Mutating a minibinder against a DUF424 domain-containing protein

The target is a DUF424 domain-containing protein from the DPANN group.

Target sequence: MIAKEHITTNNRLILTVCDKGIIGKKFETTDLKLDLSSDFYKGKEKTEKEIVKLFEQAYMINLVGQRSVELGLKSKIISKKDIIKIKDIPYVQAISSDS

Starting binder sequence: DEELFRKVEAIGERVYERNKKKSSGIRAKNKRRAMANLFSEPEGYDEVFEEIEEELGLSPEEAEKALMKYIKALIRAMRQ

Modelled complex:
């Protein structure tokens, strides 16, 4: 899985995790276009264990792809109802709300 | 705090209109969904946060709370 980390101007982590197998692909419906060739998805490959640790630090989390979304579900940072599909590609936007 | 939310909403809409061509990765036809996507991306988030802080004279902590309330509302609307 590919993880991109961004520290915001208010010193918070925005984490984006994308399945490696879909990087560089484009998907489109009438409502949404998902372009995974964008620089936004140019992150570093990380293990699931490393990514789960980043979930604990992240202020906002974007998950793209089946494996990334499943990891989010397993880690209980998202719910199935939060999942949006673009074609067959699931994605989720989540906010850490705990303070 | 309805007044604060409306002020944040107005700023968010202005930032969105200025940046809607720049959306990276995820683009949406629906305006609220497009705003949710933009403000969840690093560059969009930073721009709207800074404008809220500056225009409303809020501390970083106050601006963060107000912005997160707005983003949560956008994301909630997108899911429904």
């Amino acid at each position: 899985m590919i993880a991109k980390e961004h520290i915001t101007t208010n010193n918070r982590l925005i984490l984006t995790v994308c399945d490696k197998g879909i990087i560089g692909k484009k998907f489109e419906t009438t409502d949404l276009k998902l372009d995974l060739s964008s620089d936004f998805y140019k992150g570093k490959e990380k293990t699931e264990k490393e990514i789960v640790k980043l979930f604990e630090q992240a202020y906002m989390i974007n998950l793209v792809g089946q494996r990334s979304v499943e990891l989010g579900l397993k880690s209980k940072i998202i719910s199935k109802k939060d999942i949006i599909k673009i074609k067959d590609i699931p994605y989720v936007q989540a906010i850490s709300s705990d303070s | 705090d309805e007044e604060l939310f409306r002020k944040v909403e107005a700023i968010g809409e202005r930032v969105y209109e200025r940046n809607k061509k720049k959306s990276s990765g995820i683009r949406a036809k629906n305006k609220r969904r497009a705003m949710a996507n933009l403000f969840s991306e690093p560059e969009g988030y930073d721009e709207v946060f800074e404008e809220i802080e500056e225009e409303l004279g809020l501390s970083p902590e106050e601006a963060e709370k107000a912005l997160m309330k707005y983003i949560k509302a956008l994301i909630r609307a997108m899911r429904q």

All the structures and binding outcomes here come from prediction, not from measurement.

1. True or false: with R27->E, K29->Y, A36->Y and E50->Y, the binder is predicted to bind less well than the working design, for now the starting sequence. Prediction: False; it binds about as well, and the working design is unchanged. The new tyrosines all find partners: Y29 lies against target T30, D31 and L32, Y36 against target M60 and Q93, and Y50 against target T9. E27 removes a like-charge pairing with target K33. Contacts with target H6, F40 and N62 are lost elsewhere, perhaps offsetting these gains.

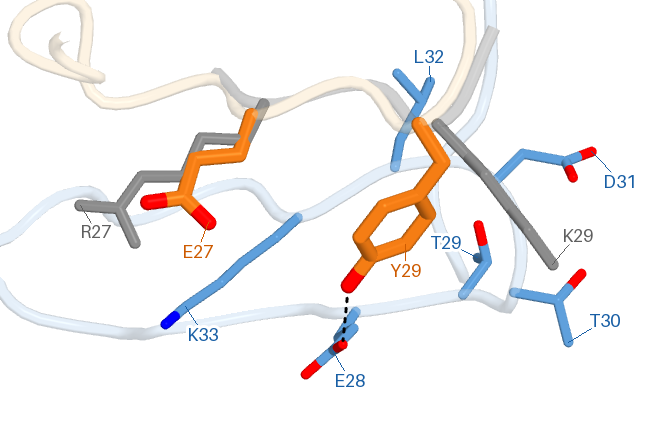
K29->Y and R27->E beside target T30, D31, L32 and K33, with old side chains gray, new ones orange and target residues blue. Each close-up shows one of several predicted models, with close polar atoms joined by dashes; the text goes by what most predictions agree on, which may be fewer bonds.

2. Would one expect the G25->P mutant to bind less well than the working design? Prediction: No, comparable binding is expected, and glycine stays. Proline in this binder loop preserves the backbone hydrogen bond with target D35 and adds packing against target F40 and Y41, while binder M68 loses touch with target M60.

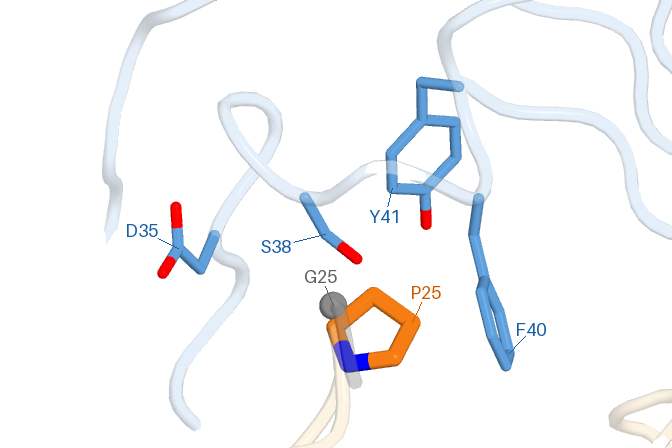
G25->P near target D35, S38, F40 and Y41.

3. Is D46->N likely to hurt the interaction? Prediction: No, it should help, and it joins the working design. In binder helix 3, both residues rest against target T8 and T9 and hydrogen-bond to the T9 backbone. Asparagine trades a bond to target H6 for one to the T9 side chain. A neutral amide, able to both donate and accept hydrogen bonds, may suit these threonines better.

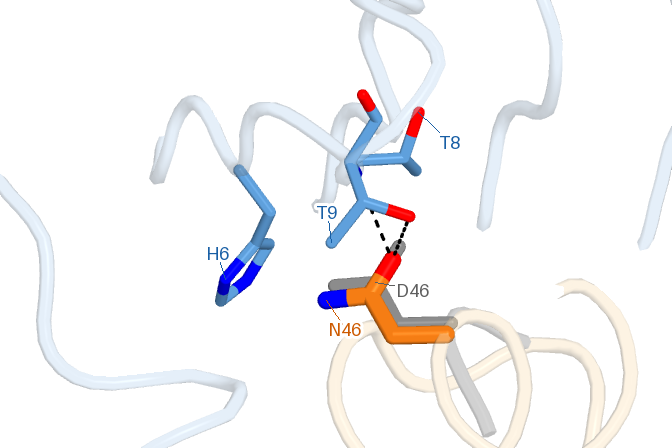
D46->N with target H6, T8 and T9.

4. Is R27->Q predicted to be affinity-enhancing, affinity-reducing or neutral? Prediction: Neutral, so arginine remains. This residue of the binder's strand pairs backbone to backbone with target K33. Glutamine keeps that bond and adds some packing on K33, suggesting that the main chain matters more here than the side chain.

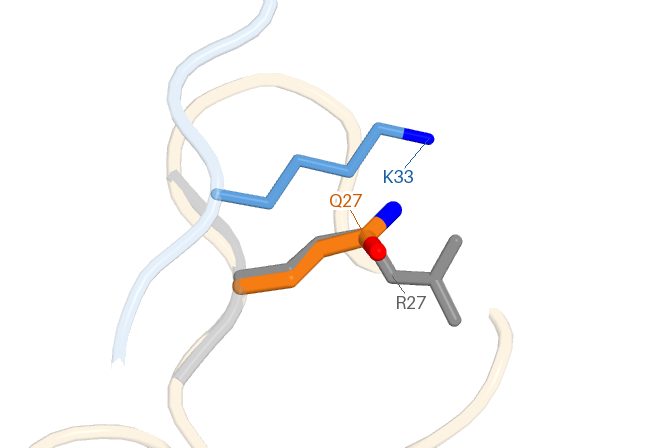
R27->Q next to target K33.

5. True or false: E41->K, M68->V, I75->V and R79->E together weaken predicted binding. Prediction: True; the mutant binds less well and is set aside. Binder loop residue 41 still meets target F40, but helix 4 loses contacts. V68 no longer reaches target M60 or I95, V75 only grazes I95, and E79 replaces a salt bridge to target D82 with a like charge. That repulsion is a plausible cost, though no single mutation can be blamed.

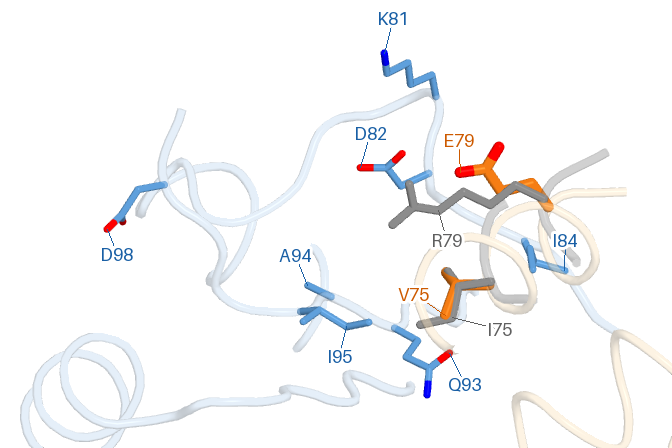
R79->E and I75->V near target D82, I84, Q93 and I95.

6. Would one anticipate weaker binding from E50->N? Prediction: No, similar binding is anticipated, and glutamate is retained. Either side chain in this helix 3 position only brushes target T9, so the interface hardly changes.

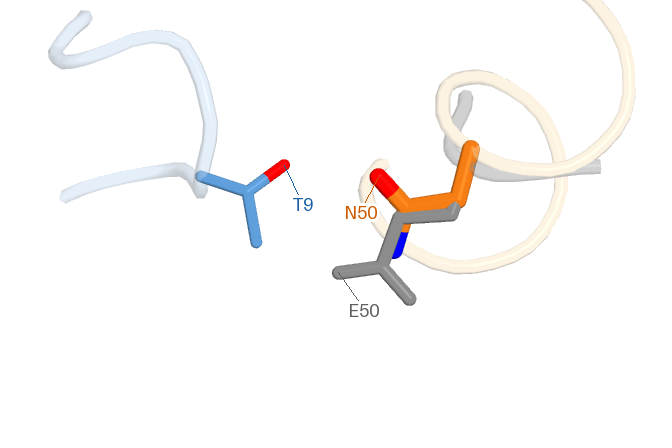
E50->N beside target T9.

7. Is S40->A likely to harm the interaction? Prediction: No, it probably stays the same, and the mutation is not adopted. In binder helix 2, serine's hydrogen bond to target Q93 gives way to alanine packing on that residue. Binder N37 also loses its bond to Q93 as binder I75 gains contact there, an apparently even exchange.

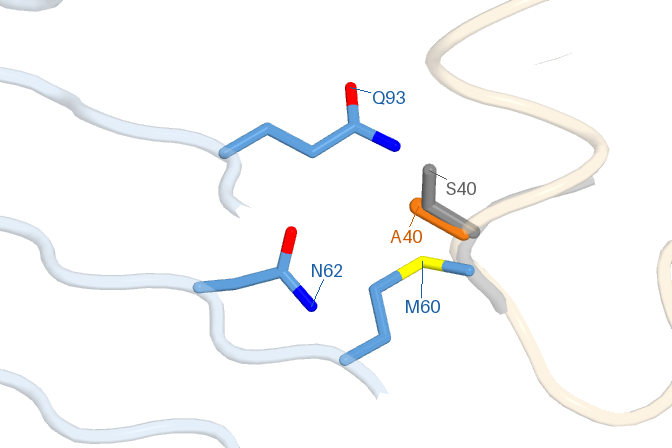
S40->A with target M60, N62 and Q93.

8. How would you classify the predicted effect of M68->R on affinity: enhancing, reducing or neutral? Prediction: Enhancing, and R68 is carried forward. Methionine in helix 4 lies against target Y59, M60 and I95. Arginine gives up M60 but reaches target D98 and hydrogen-bonds to the backbone and side chain of target S96. Its long stem and polar tip seem to outweigh both the nearby positive charge of target R12 and the loss of hydrogen bonds to target Q93.

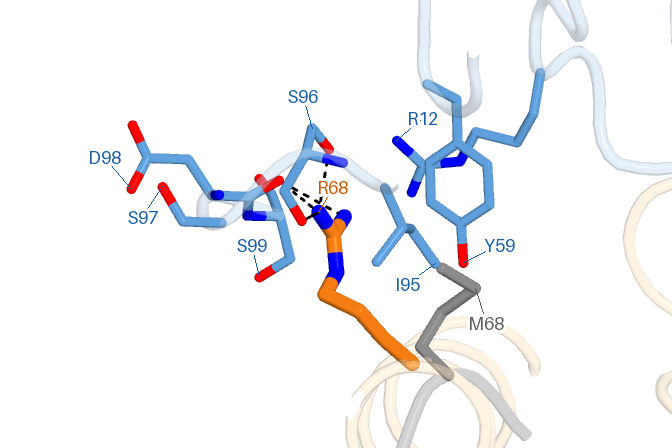
M68->R among target R12, Y59, I95, S96 and D98.

9. True or false: I75->V on its own weakens predicted binding. Prediction: False; binding improves, and this mutant becomes the working design. Isoleucine in helix 4 touches target Q93, A94 and I95, whereas valine keeps only Q93. Elsewhere, binder I26 gains target L32, and the backbones of binder K29 and N30 bond to target D31. The smaller side chain may let the binder settle differently; its own contacts do not explain the gain.

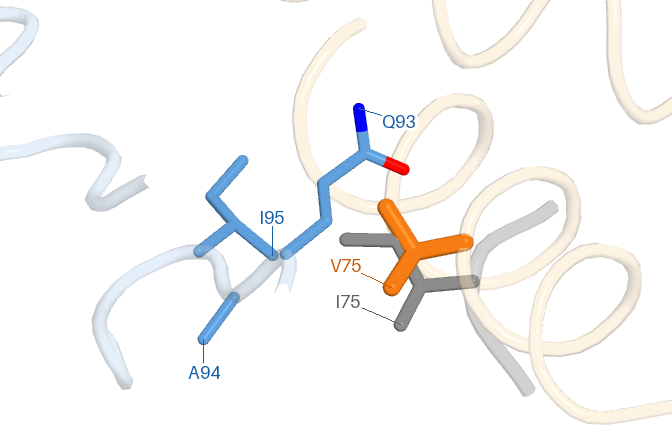
I75->V against target Q93, A94 and I95.

10. Would one expect G25->P to weaken binding in the present working design? Prediction: Yes, much weaker binding is expected, so glycine stays. Proline keeps the backbone bond with target D35 and touches target F40, but binder I26 loses target L32 and binder K29 loses a bond to target D31. Both contacts arrived with V75, so a rigid residue tolerated earlier may fit this arrangement poorly.

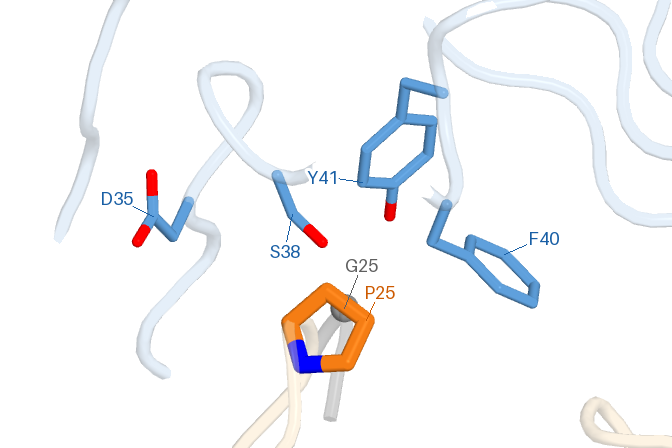
G25->P beside target D35, S38, F40 and Y41.

11. Could you say whether E50->S is likely to hurt the interaction? Prediction: Yes, it likely does, and it is dropped. The faint contact from helix 3 to target T9 disappears, as do a salt bridge from binder R33 and hydrogen bonds from binder K29 and N30, all to target D31. Asparagine was tolerated here earlier, so lost charge alone is a doubtful explanation, and the effect may be indirect.

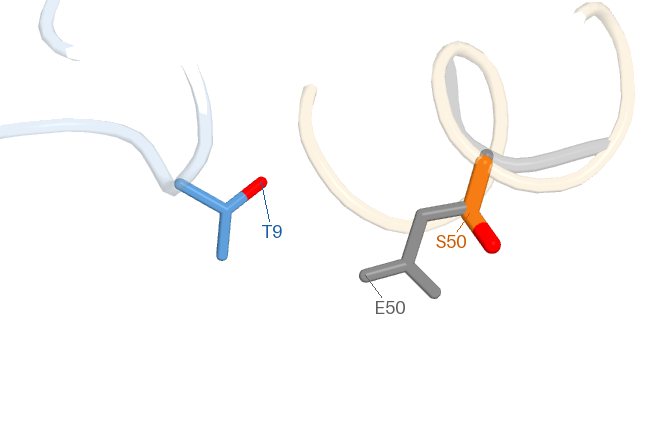
E50->S near target T9.

12. Should K29->L be classed as raising, lowering or preserving predicted affinity? Prediction: Lowering it sharply, so lysine is kept. Leucine in this loop maintains the main-chain pairing with target D31 and packs against it, but other hydrogen bonds to target T30 and D31 vanish. Tyrosine was tolerated within the first mutant, so lysine may not be essential, but a wholly nonpolar side chain seems ill suited to this polar turn.

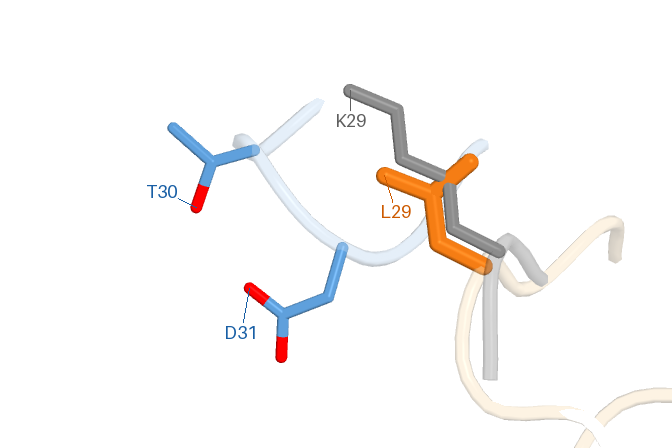
K29->L with target T30 and D31.

13. True or false: with R79->K, the binder is predicted to hold the target less well. Prediction: True, by a wide margin, and arginine stays. Both side chains reach from helix 4 to form a salt bridge with target D82, so the local contacts do not explain the drop. Elsewhere, bonds to target D31 and packing on target Q93 are lost. Positive charge alone appears insufficient.

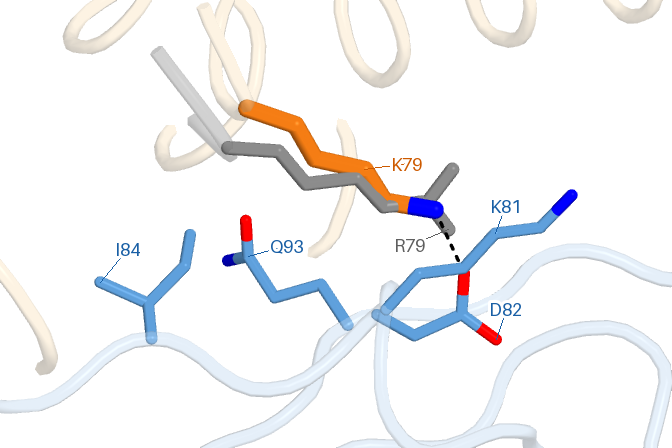
R79->K near target K81, D82, I84 and Q93.

14. Would one anticipate the M78->L mutant binding less well? Prediction: No, comparable binding is anticipated, and methionine remains. This helix 4 position swaps packing on target Y91 for packing on target I84. Binder K29 and N30 again lose bonds to target D31, while contacts with target S38 and I86 appear, so losing those bonds does not always signal a penalty.

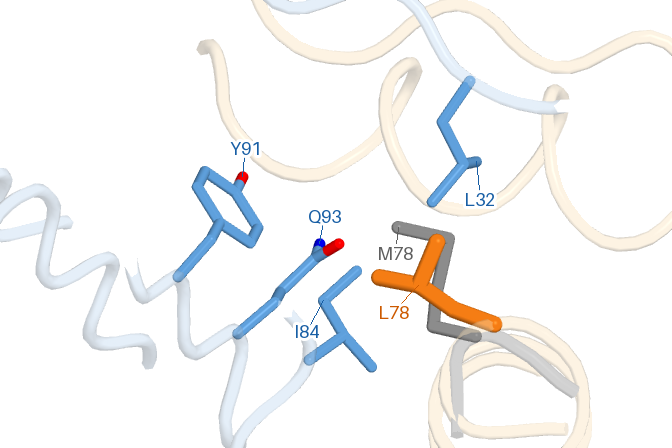
M78->L among target L32, I84, Y91 and Q93.

15. Are I26->L, S40->A, E41->Q and P60->E together likely to hurt the interaction? Prediction: No, they should help, and all four enter the working design. L26 keeps the strand's contacts with target L32, L34 and Y91, and Q41 stays against target F40. A40 packs on target Q93 without serine's hydrogen bond, and E60 in helix 4 just reaches target N10. Binder R68 also gains a bond to the backbone of target S97. No one mutation can be given the credit.

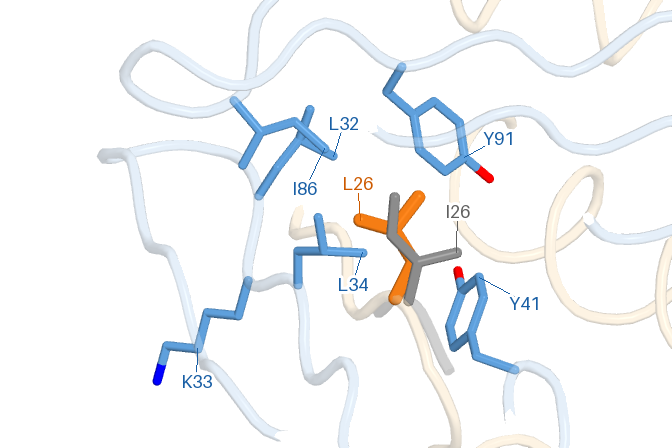
I26->L with target L32, L34, Y41, I86 and Y91.

16. Is Q41->N expected to enhance affinity, reduce it or leave it alone? Prediction: Reduce it greatly, so glutamine is retained. Glutamine in this loop lies against target F40, while asparagine, one carbon shorter, only skims target F40 and I14. Binder A40, P42 and Y45 also lose packing on target Q93, F40 and M60, respectively. The amide is unchanged, which points to reach as the likely issue.

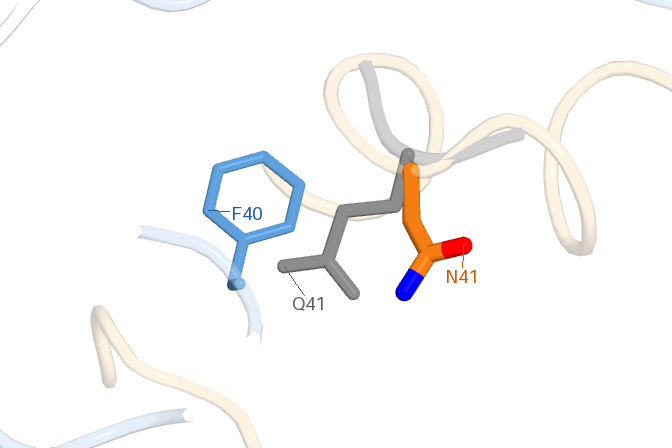
Q41->N beside target F40.

17. True or false: Y45->K lowers predicted binding. Prediction: True, and severely, so the mutant is discarded. Tyrosine in helix 3 nestles among target T8, N10, Y59 and M60 and hydrogen-bonds to N10 and Y59. With lysine, no reliable bound arrangement emerges, so its contacts cannot be described. A flexible, charged chain probably cannot replace the ring's broad surface and hydroxyl.

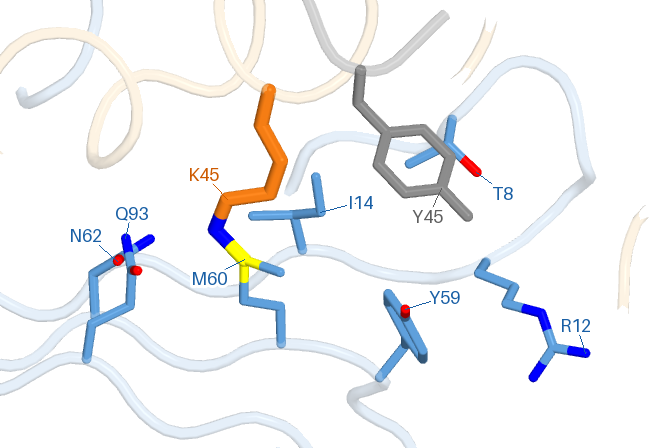
Y45->K near target T8, R12, I14, Y59 and M60.

18. Would one expect L26->Q to bind less well than the working design? Prediction: Yes, far weaker binding is expected, and leucine stays. Glutamine on the strand still meets target L34 and Y91 and adds hydrogen bonds to target Y41 and Y91, but it loses target L32. The new bonds apparently do not repay the cost of putting a polar amide in a hydrophobic patch.

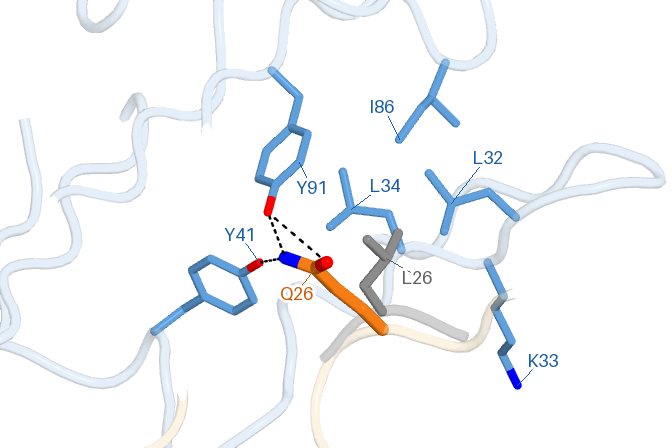
L26->Q among target L32, L34, Y41 and Y91.

19. Is E60->S likely to damage the interaction? Prediction: No, it probably stays the same, and the working design stands. Glutamate in helix 4 only grazes target N10 and serine makes no lasting contact, consistent with a position on the fringe of the interface.

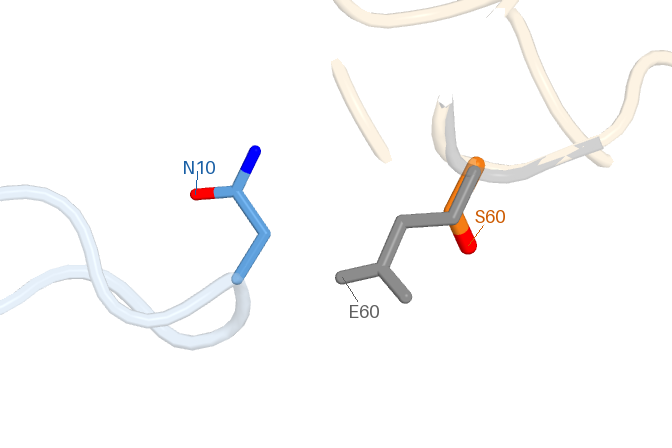
E60->S near target N10.

The best design overall is mutant 15, which carries I26->L, S40->A, E41->Q, D46->N, P60->E, M68->R and I75->V. It is predicted to bind far better than the starting binder, and its interface is modelled with confidence.

Final sequence: DEELFRKVEAIGERVYERNKKKSSGLRAKNKRRAMANLFAQPEGYNEVFEEIEEELGLSEEEAEKALRKYIKALVRAMRQ

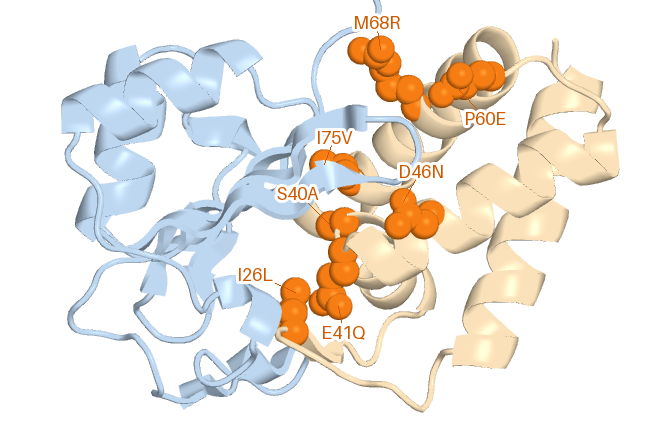
The whole final complex, with the target pale blue, the binder pale orange and side chains that differ from the start as orange spheres.

What does this target want from a binder? The predictions favor a stretch at binder positions 25 to 29 whose backbone pairs with target D31, K33 and D35. It does best with glycine at 25, lysine at 29 and a hydrophobic residue such as leucine at 26, against target L32, L34 and Y91. In the middle of the binder, they favor a side chain at 41 long enough to reach target F40, tyrosine at 45 against target N10, Y59 and M60, and asparagine at 46 bonding to target T9.

Along helix 4, the predictions favor arginine at 68 for target S96 and S97, a compact valine at 75, and arginine at 79 for target D82. Binder E64 pairs with target R12, and binder I71 packs on target M60 and I95, though neither is tested by mutation. Binder positions 27, 40, 60 and 78 tolerate the substitutions tried.

The changes predicted to be worth avoiding are proline at 25, a polar residue at 26, leucine at 29, a shorter amide at 41, lysine at 45 or 79, and serine at 50. A negative charge facing target D82 is also suspect. Because a mutation that is harmless in one design can be costly in another, each is best judged again whenever the working design changes.